Student: How does a binder grip a helical surface where small hydrophobic patches lie between acidic side chains? That is the problem posed by this DUF768 domain-containing protein from Rhizobium, and our binder is a nanobody.

The target sequence, possibly one domain of the protein: MSLNLLNLPELSERHIEMLAKVIADWCGANAIDADGDCAQAAYAAAVDLLSANIDLSACQLRQALDLRMAENKREEPSS

The starting nanobody: QVQLVETGGGLVQPGGSLRLSCTASGFNFLLYNMNWVRQAPGKGLEWLSRIFPGGGKTKYADSVKGRFTISRDNAKNTLYLQMNSLQPDDTAVYFCARDSYPVSVDDYEFASWGQGTQVTVSS

Predicted structure:
């Protein structure tokens, strides 16, 4: 059982559809490989954001995701 | 890498039923529309059905509408096709196919598909 999908409070088919579209659009806008680790991190962040406020619209979720991913962005020291 | 593995094919009598499964790995299954297509002997590929990430929105070709049901289990990364009222002209290799891009309402280009599973409807 997936920890992030099945254990979340009452995600409906509509919410899963919204999550998938928001993440796909975010990946496209940021030139992120949709099948890579960064996209998985964005998905986990979006799930967390929606769990905290199940009534978010797709637009509101996208805006919150943009902020969350900008805050989480870290560059490792280059030497 | 992307892997799609179809199972559940076989020989069945006319009027019978089969359930196909497709196990997906190597990509974020939740981000893609998934499809079933088939290829009958000596014919081209025929698109049969599409299911959107949430599992609630589906589309069907007229040839299978009412007889076939697509579903997905996102926790198991698995796509299903329930086939009822099978007829001899349903004989084909059935393929699970992923759209080329993460979800798009109107895009049905396929970049990846499995090896296929044979379904034979014969008395």
């Amino acid at each position: 059982m997936s920890l992030n999908l099945l254990n979340l409070p009452e995600l409906s088919e509509r919410h899963i559809e919204m999550l998938a579209k928001v993440i796909a659009d975010w990946c496209g806008a940021n030139a992120i490989d949709a099948d890579g680790d960064c996209a998985q991190a964005a998905y986990a962040a979006a799930v967390d954001l929606l769990s905290a406020n199940i009534d978010l619209s797709a637009c509101q979720l996208r805006q919150a995701l943009d902020l969350r991913m900008a805050e989480n962005k870290r560059e490792e020291p280059s030497s | 890498q992307v892997q799609l593995v179809e199972t559940g094919g076989g020989l069945v009598q006319p009027g019978g039923s089969l359930r196909l499964s497709c196990t997906a790995s190597g990509f974020n299954f939740l981000l893609y529309n998934m499809n079933w297509v088939r290829q009958a002997p000596g014919k081209g590929l025929e698109w049969l059905s599409r299911i959107f990430p949430g599992g609630g929105k589906t589309k069907y070709a007229d040839s299978v509408k009412g007889r076939f049901t697509i579903s997905r289990d996102n926790a198991k990364n698995t796509l299903y096709l329930q086939m009822n009222s099978l007829q001899p002209d349903d004989t084909a290799v059935y393929f699970c196919a992923r759209d080329s891009y993460p979800v798009s309402v109107d895009d049905y280009e396929f970049a990846s598909w499995g090896q296929g599973t044979q379904v034979t409807v014969s008395s």

Tutor: It has to cover the nonpolar surface while leaving the carboxylates with water or polar partners. The binder's CDR1 sets L30 and L31 against target residues including A20, I23 and Y43, its CDR2 meets target E17, and its Y32 and R98 engage target D35. Numbering is sequential along each chain, with no antibody scheme. Every structure and outcome here comes from computation, not measurement. Each candidate is built on, and compared with, the best design so far, called the template.

Student: Take L30→I with R98→K. Binder L30 rests against target L5 and Y43, and R98, in CDR3, forms a salt bridge with target D35.

Tutor: Predicted binding is improved, and both changes enter the template. I30 touches target I16 and Y43, while K98 has no steady partner. The branched isoleucine may fit this patch well enough to outweigh the lost bridge, though the two effects aren't separated.

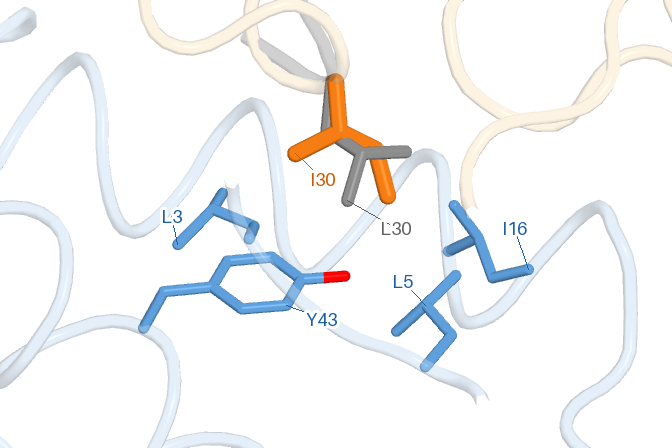
L30→I near target L5, I16 and Y43, with the old side chain gray, the new one orange and target residues blue. Only one of the repeated predictions is pictured each time, with dashes for its possible hydrogen bonds; the text goes by what most predictions agree on, which may be fewer bonds.

Student: What about N28→Y, G55→Y and G56→D? N28, in CDR1, hydrogen-bonds to target A34, D35 and Q40, and both CDR2 glycines graze target E13.

Tutor: That is a large predicted loss, and no reliable pose emerges, so new contacts can't be read. The rings may crowd the interface, or the aspartate may repel E13.

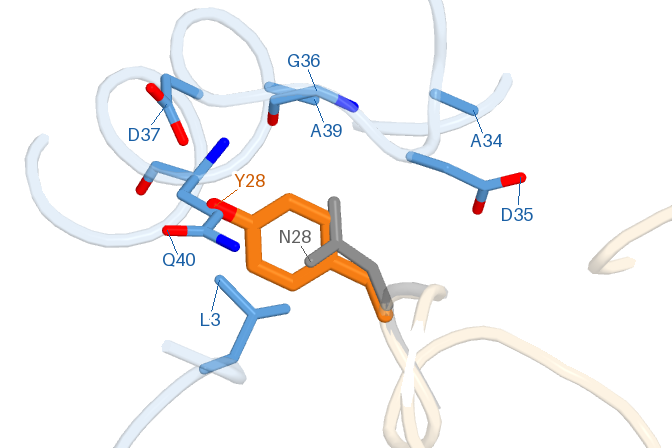
N28→Y overlaid on the template's pose, near target A34, D35 and Q40.

Student: And F52→Y with G54→W, in CDR2? F52 brushes target E17, and G54 lies lightly against target E13, I16 and E17.

Tutor: Predicted binding is much weaker, and the binder's placement is uncertain. A glycine so near a helix probably leaves too little room for tryptophan.

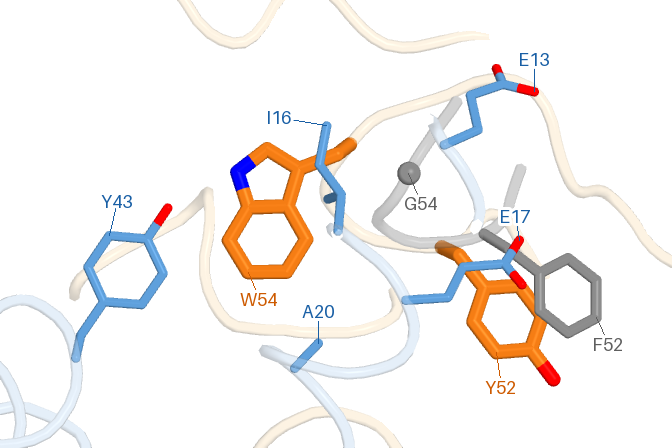
G54→W and F52→Y near target E13, I16 and E17.

Student: Suppose N28→Y comes with Y32→K. Both original CDR1 residues hydrogen-bond to target D35.

Tutor: The modelled interface deteriorates sharply, leaving no dependable geometry. Lysine complements aspartate in charge, but it may not reproduce tyrosine's placement, and Y28 could be at fault too.

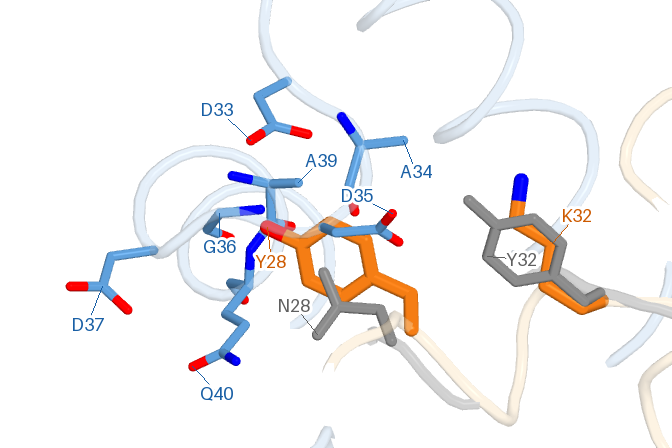
N28→Y and Y32→K overlaid on the template's pose, near target A34, D35 and Q40.

Student: How do I30→W and P102→W fare? I30 sits against target I16 and Y43, while P102, in CDR3, skims target A24 and A34.

Tutor: The predicted effect is strongly negative, with no clear docking. Two indole rings may be more than this surface accommodates, and removing proline could loosen the loop.

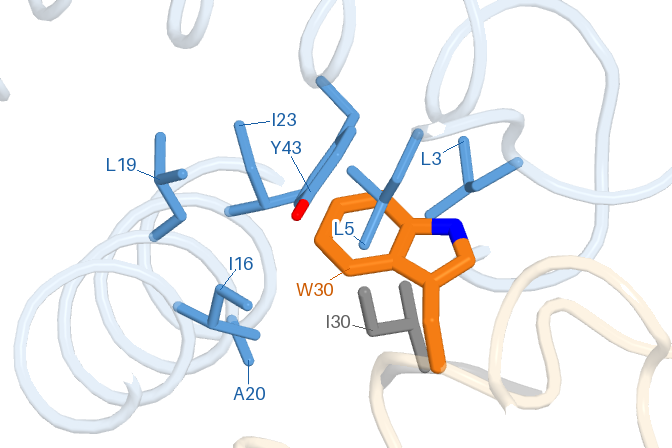
I30→W overlaid on the template's pose, near target I16, L19 and Y43.

Student: Consider I30→Y, P53→H and V103→Y. Besides I30's contacts with target I16 and Y43, P53 in CDR2 covers target A20, and V103 in CDR3 meets target A20 and K21.

Tutor: Predicted binding is greatly reduced, and the pose is unresolved. A small alanine lets the binder approach closely, so larger rings around A20 might hold the surfaces apart.

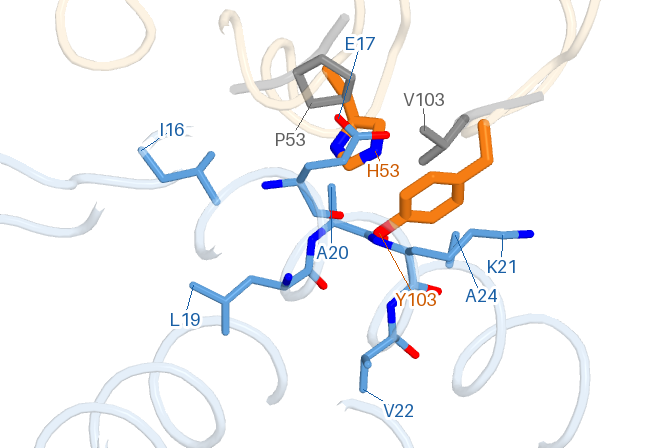
V103→Y and P53→H overlaid on the template's pose, near target E17, A20 and K21.

Student: What of G54→V with G55→N? Both glycines just reach target E13, and G54 also grazes I16 and E17.

Tutor: The predicted loss is large, without a trustworthy structure. Glycine permits backbone angles that other residues resist, and this turn may need those angles or simply the space.

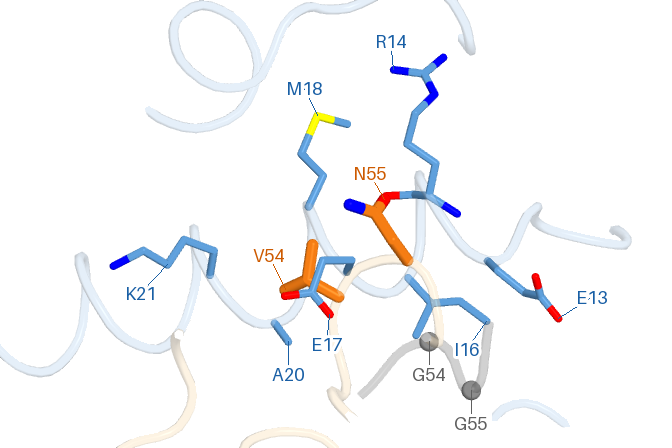
G54→V and G55→N overlaid on the template's pose, near target E13, I16 and E17.

Student: Then N28→I with G55→R? N28 has its hydrogen bonds to target A34, D35 and Q40, and G55 its faint contact with target E13.

Tutor: Predicted binding is weaker, though the drop is more moderate. Arginine might seem suited to E13, but the pose is too uncertain to show a pairing, and this candidate alone can't assign blame.

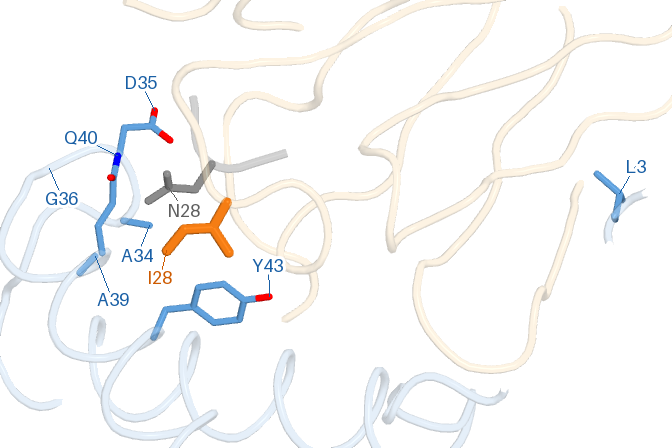
N28→I near target D35, A39, Q40 and Y43.

Student: What happens with F52→V and G54→E? Both original residues lightly touch target E17.

Tutor: The modelled interface deteriorates badly, with no settled arrangement. A glutamate beside target E13 and E17 plausibly adds repulsion to the cost of losing glycine.

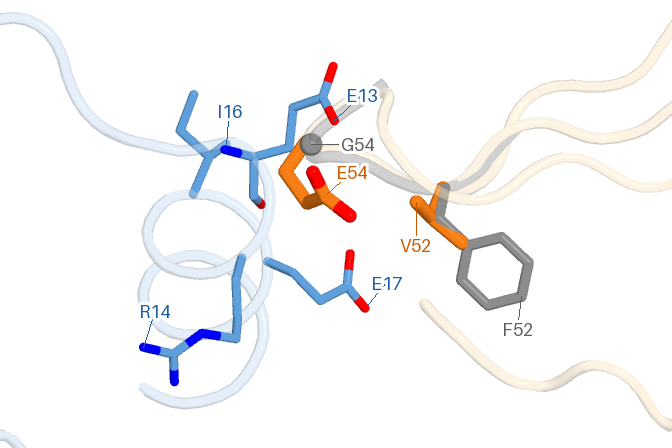
G54→E and F52→V overlaid on the template's pose, near target E13 and E17.

Student: And N28→R alone, replacing the residue that bonds to target A34, D35 and Q40?

Tutor: That single change makes predicted binding much weaker. There are no reliable contacts to explain it, but a long, charged side chain may fit poorly where asparagine tucks against the target's loop.

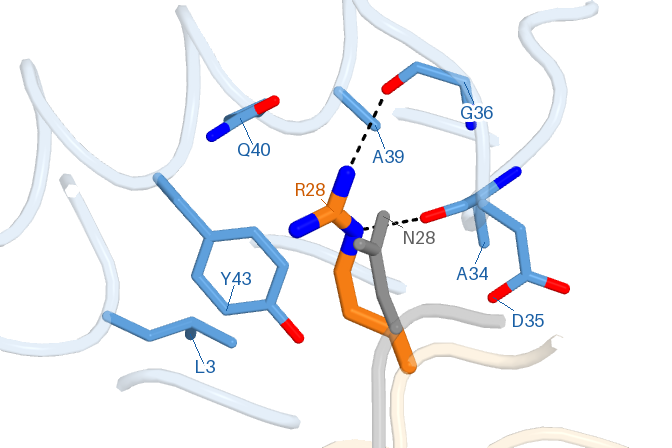
N28→R near target A34, D35 and Q40.

Student: Another candidate combines N28→K, F52→W and G54→L. N28 bonds around target D35, while F52 and G54 brush target E17.

Tutor: The predicted effect is heavily negative, and no convincing pose appears. Lysine may share arginine's difficulty at position 28, and leucine may crowd the CDR2 turn.

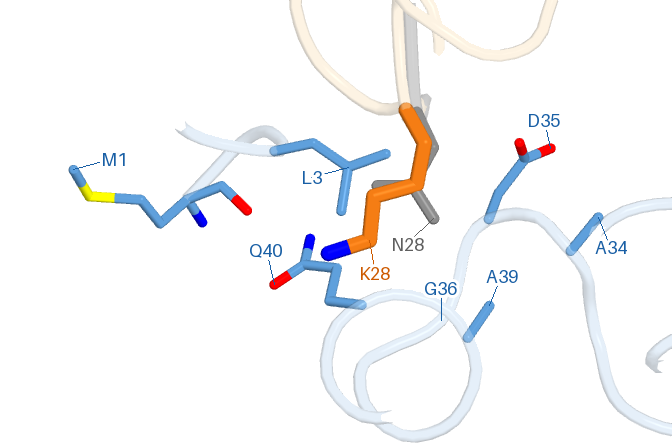
N28→K overlaid on the template's pose, near target A34, D35 and Q40.

Student: What does N28→I do by itself, given asparagine's hydrogen bonds to target A34, D35 and Q40?

Tutor: Predicted binding is about unchanged, so the template keeps N28. I28 lies against target A39, Q40 and Y43, and binder K98 gains a salt bridge to D35. Meanwhile binder L31, Y32 and V103 lose their packing against target A34, D35 and K21, respectively. The exchanges seem to balance, which points to G55→R as the liability in the earlier pair.

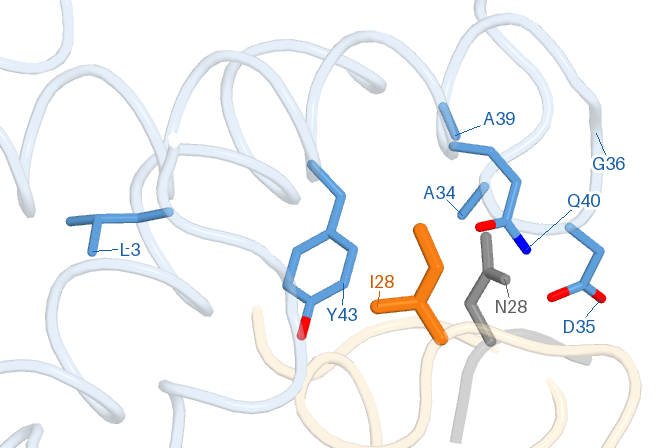
N28→I near target A39, Q40 and Y43.

Student: How about N28→R with V103→T? N28 bonds to the target around D35, and V103 leans on target A20 and K21.

Tutor: A large predicted loss follows, with the binder's position in doubt. N28→R does that much alone, so we learn little about threonine.

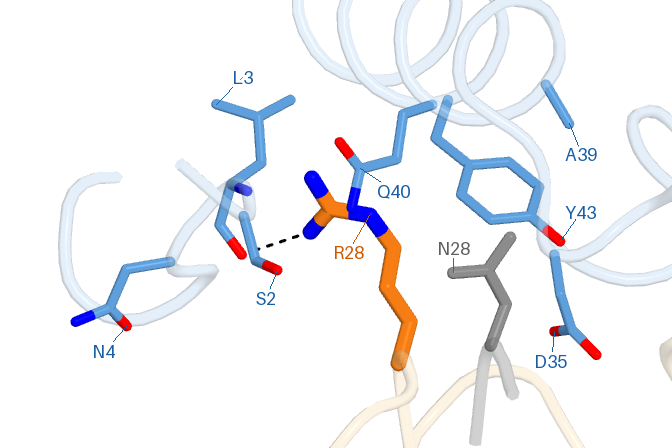
N28→R near target D35, Q40 and Y43.

Student: And I30→V, where isoleucine contacts target I16 and Y43?

Tutor: The predicted effect is roughly neutral, and I30 stays. Valine, one carbon smaller, keeps Y43 but loses I16, suggesting that Y43 is the more important contact.

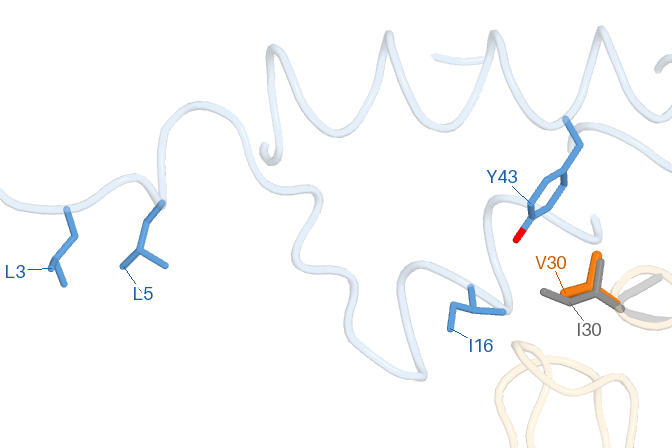
I30→V near target I16 and Y43.

Student: Take N28→K, L31→I and V103→T. N28 bonds around target D35, L31 nestles among target A20, I23, A34 and Y43, and V103 meets target A20 and K21.

Tutor: Predicted binding is sharply reduced, with no credible pose. Lysine at 28 is again a suspect, though moving the branch point at 31 or adding a hydroxyl at 103 could also disturb packing.

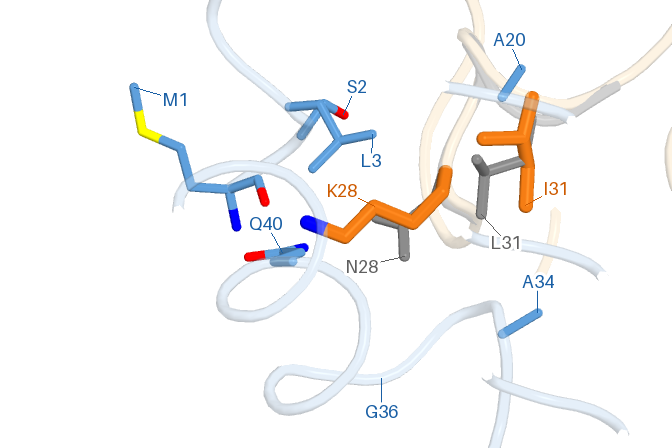
N28→K and L31→I overlaid on the template's pose, near target A20, A34 and Q40.

Student: What comes of F52→H with P53→K? F52 grazes target E17, and P53 rests on target A20.

Tutor: The modelled interface deteriorates severely, and its geometry is uncertain. Despite the acids nearby, proline faces a methyl group, probably a poor partner for a flexible, charged lysine.

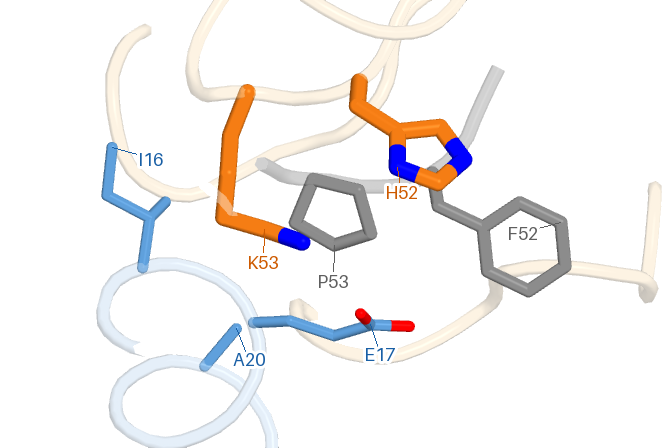
P53→K and F52→H near target I16, E17 and A20.

Student: Consider F27→Y, N28→I and F52→R. F27, in CDR1, lies against target D35, N28 bonds to target A34, D35 and Q40, and F52 skims target E17.

Tutor: This is a large predicted gain, and all three changes join the template. R52 lies along E17 and forms a salt bridge with it, I28 covers target A39, Q40 and Y43, and Y27 only brushes D35 and Q40. The pose shifts: binder G56 makes a backbone hydrogen bond to target E13, framework A75 meets target P9, and binder K98 pairs with D35. Binder L31, Y32 and V103 give up the same packing as with N28→I alone.

Since that single change is neutral, the new charge pair at E17 is an attractive explanation, but Y27 or cooperation among the three may also matter.

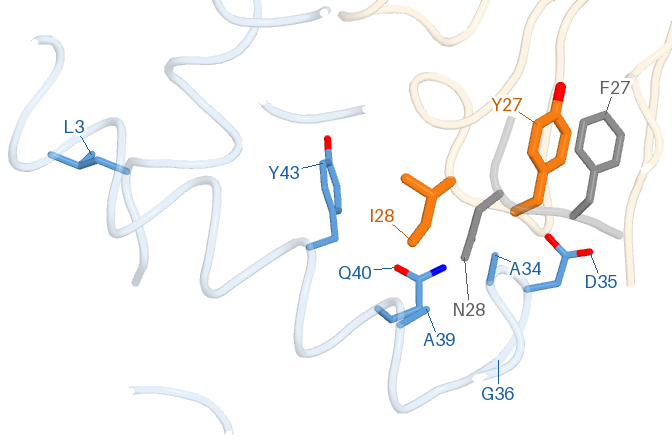
N28→I and F27→Y near target D35, A39, Q40 and Y43.

Student: What about K98→R, when the lysine already has a salt bridge to target D35?

Tutor: Predicted binding is stronger, and the template takes R98. The bridge persists, so the contacts alone don't explain the gain; arginine's flat guanidinium may meet the carboxylate with better geometry. This also suggests that L30→I drives the first candidate's gain, although the surroundings differ.

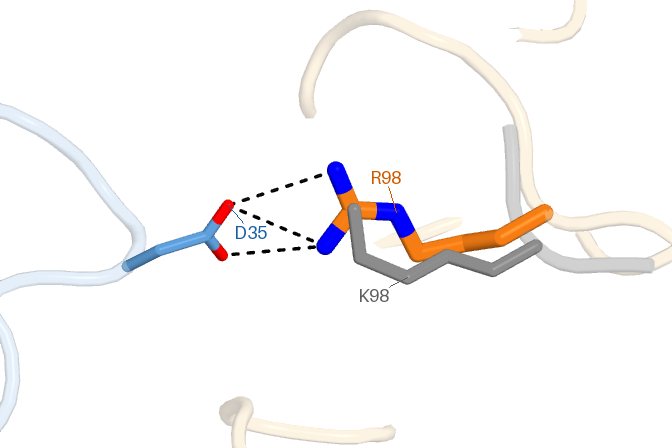
K98→R near target D35.

Student: And Y27→E, Y32→T and R98→F? All three face target D35: Y27 grazes it, Y32 hydrogen-bonds to it and R98 pairs with its charge.

Tutor: The predicted effect is strongly negative, with no reliable pose. Replacing two polar partners of D35 while putting another acid nearby probably leaves that carboxylate poorly accommodated.

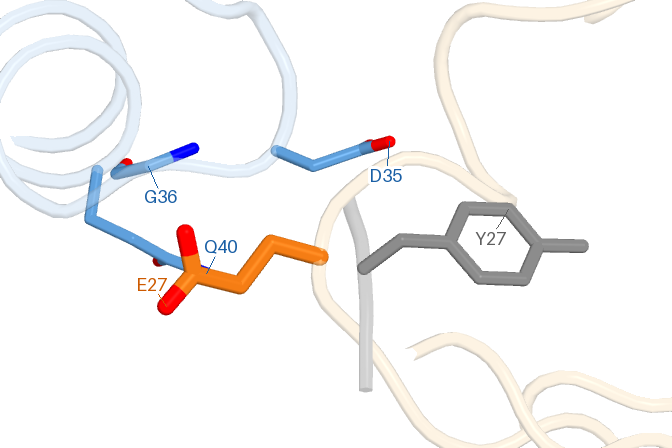
Y27→E overlaid on the template's pose, near target D35, G36 and Q40.

Student: Which design comes out best overall?

Tutor: The one with F27→Y, N28→I, L30→I and F52→R, and with position 98 back at arginine. Its predicted binding is much stronger than the starting design's, and its interface is modelled with confidence.

Its sequence: QVQLVETGGGLVQPGGSLRLSCTASGYIFILYNMNWVRQAPGKGLEWLSRIRPGGGKTKYADSVKGRFTISRDNAKNTLYLQMNSLQPDDTAVYFCARDSYPVSVDDYEFASWGQGTQVTVSS

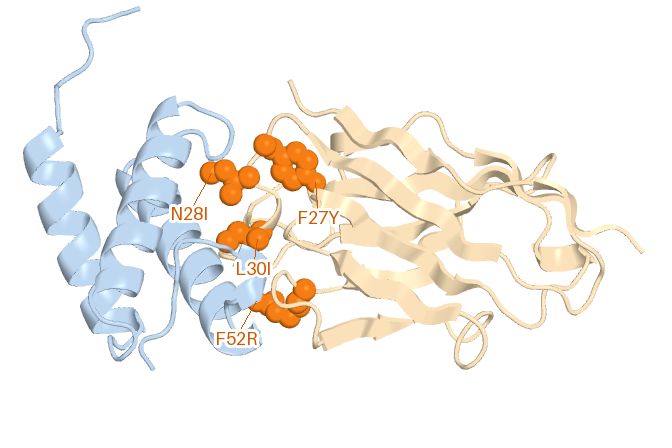
The whole final complex, with the target pale blue, the binder pale orange and side chains that differ from the start as orange spheres.

Student: So what does this target want from a binder?

Tutor: The predictions favor compact nonpolar side chains against the helices, flanked by partners for the acids. Binder I28 and I30 share target Y43, with valine tolerated at 30 in an earlier template. Binder L31, P53 and V103 surround target A20, and P102 covers target A24 and A34, though no candidate changes any of these four alone. On one flank, target D35 takes a hydrogen bond from binder Y32 and a salt bridge from position 98, preferably arginine. On the other, binder R52 pairs with target E17, while the backbones of G54 and G56 bond to target E17 and E13.

The predictions argue against long, positive side chains at 28 and, mostly through combined changes, against bulky rings at the close-packed positions, replacing the CDR2 glycines, or stripping D35 of its partners. Positive charge appears to help only where it can reach a carboxylate without disturbing the fit.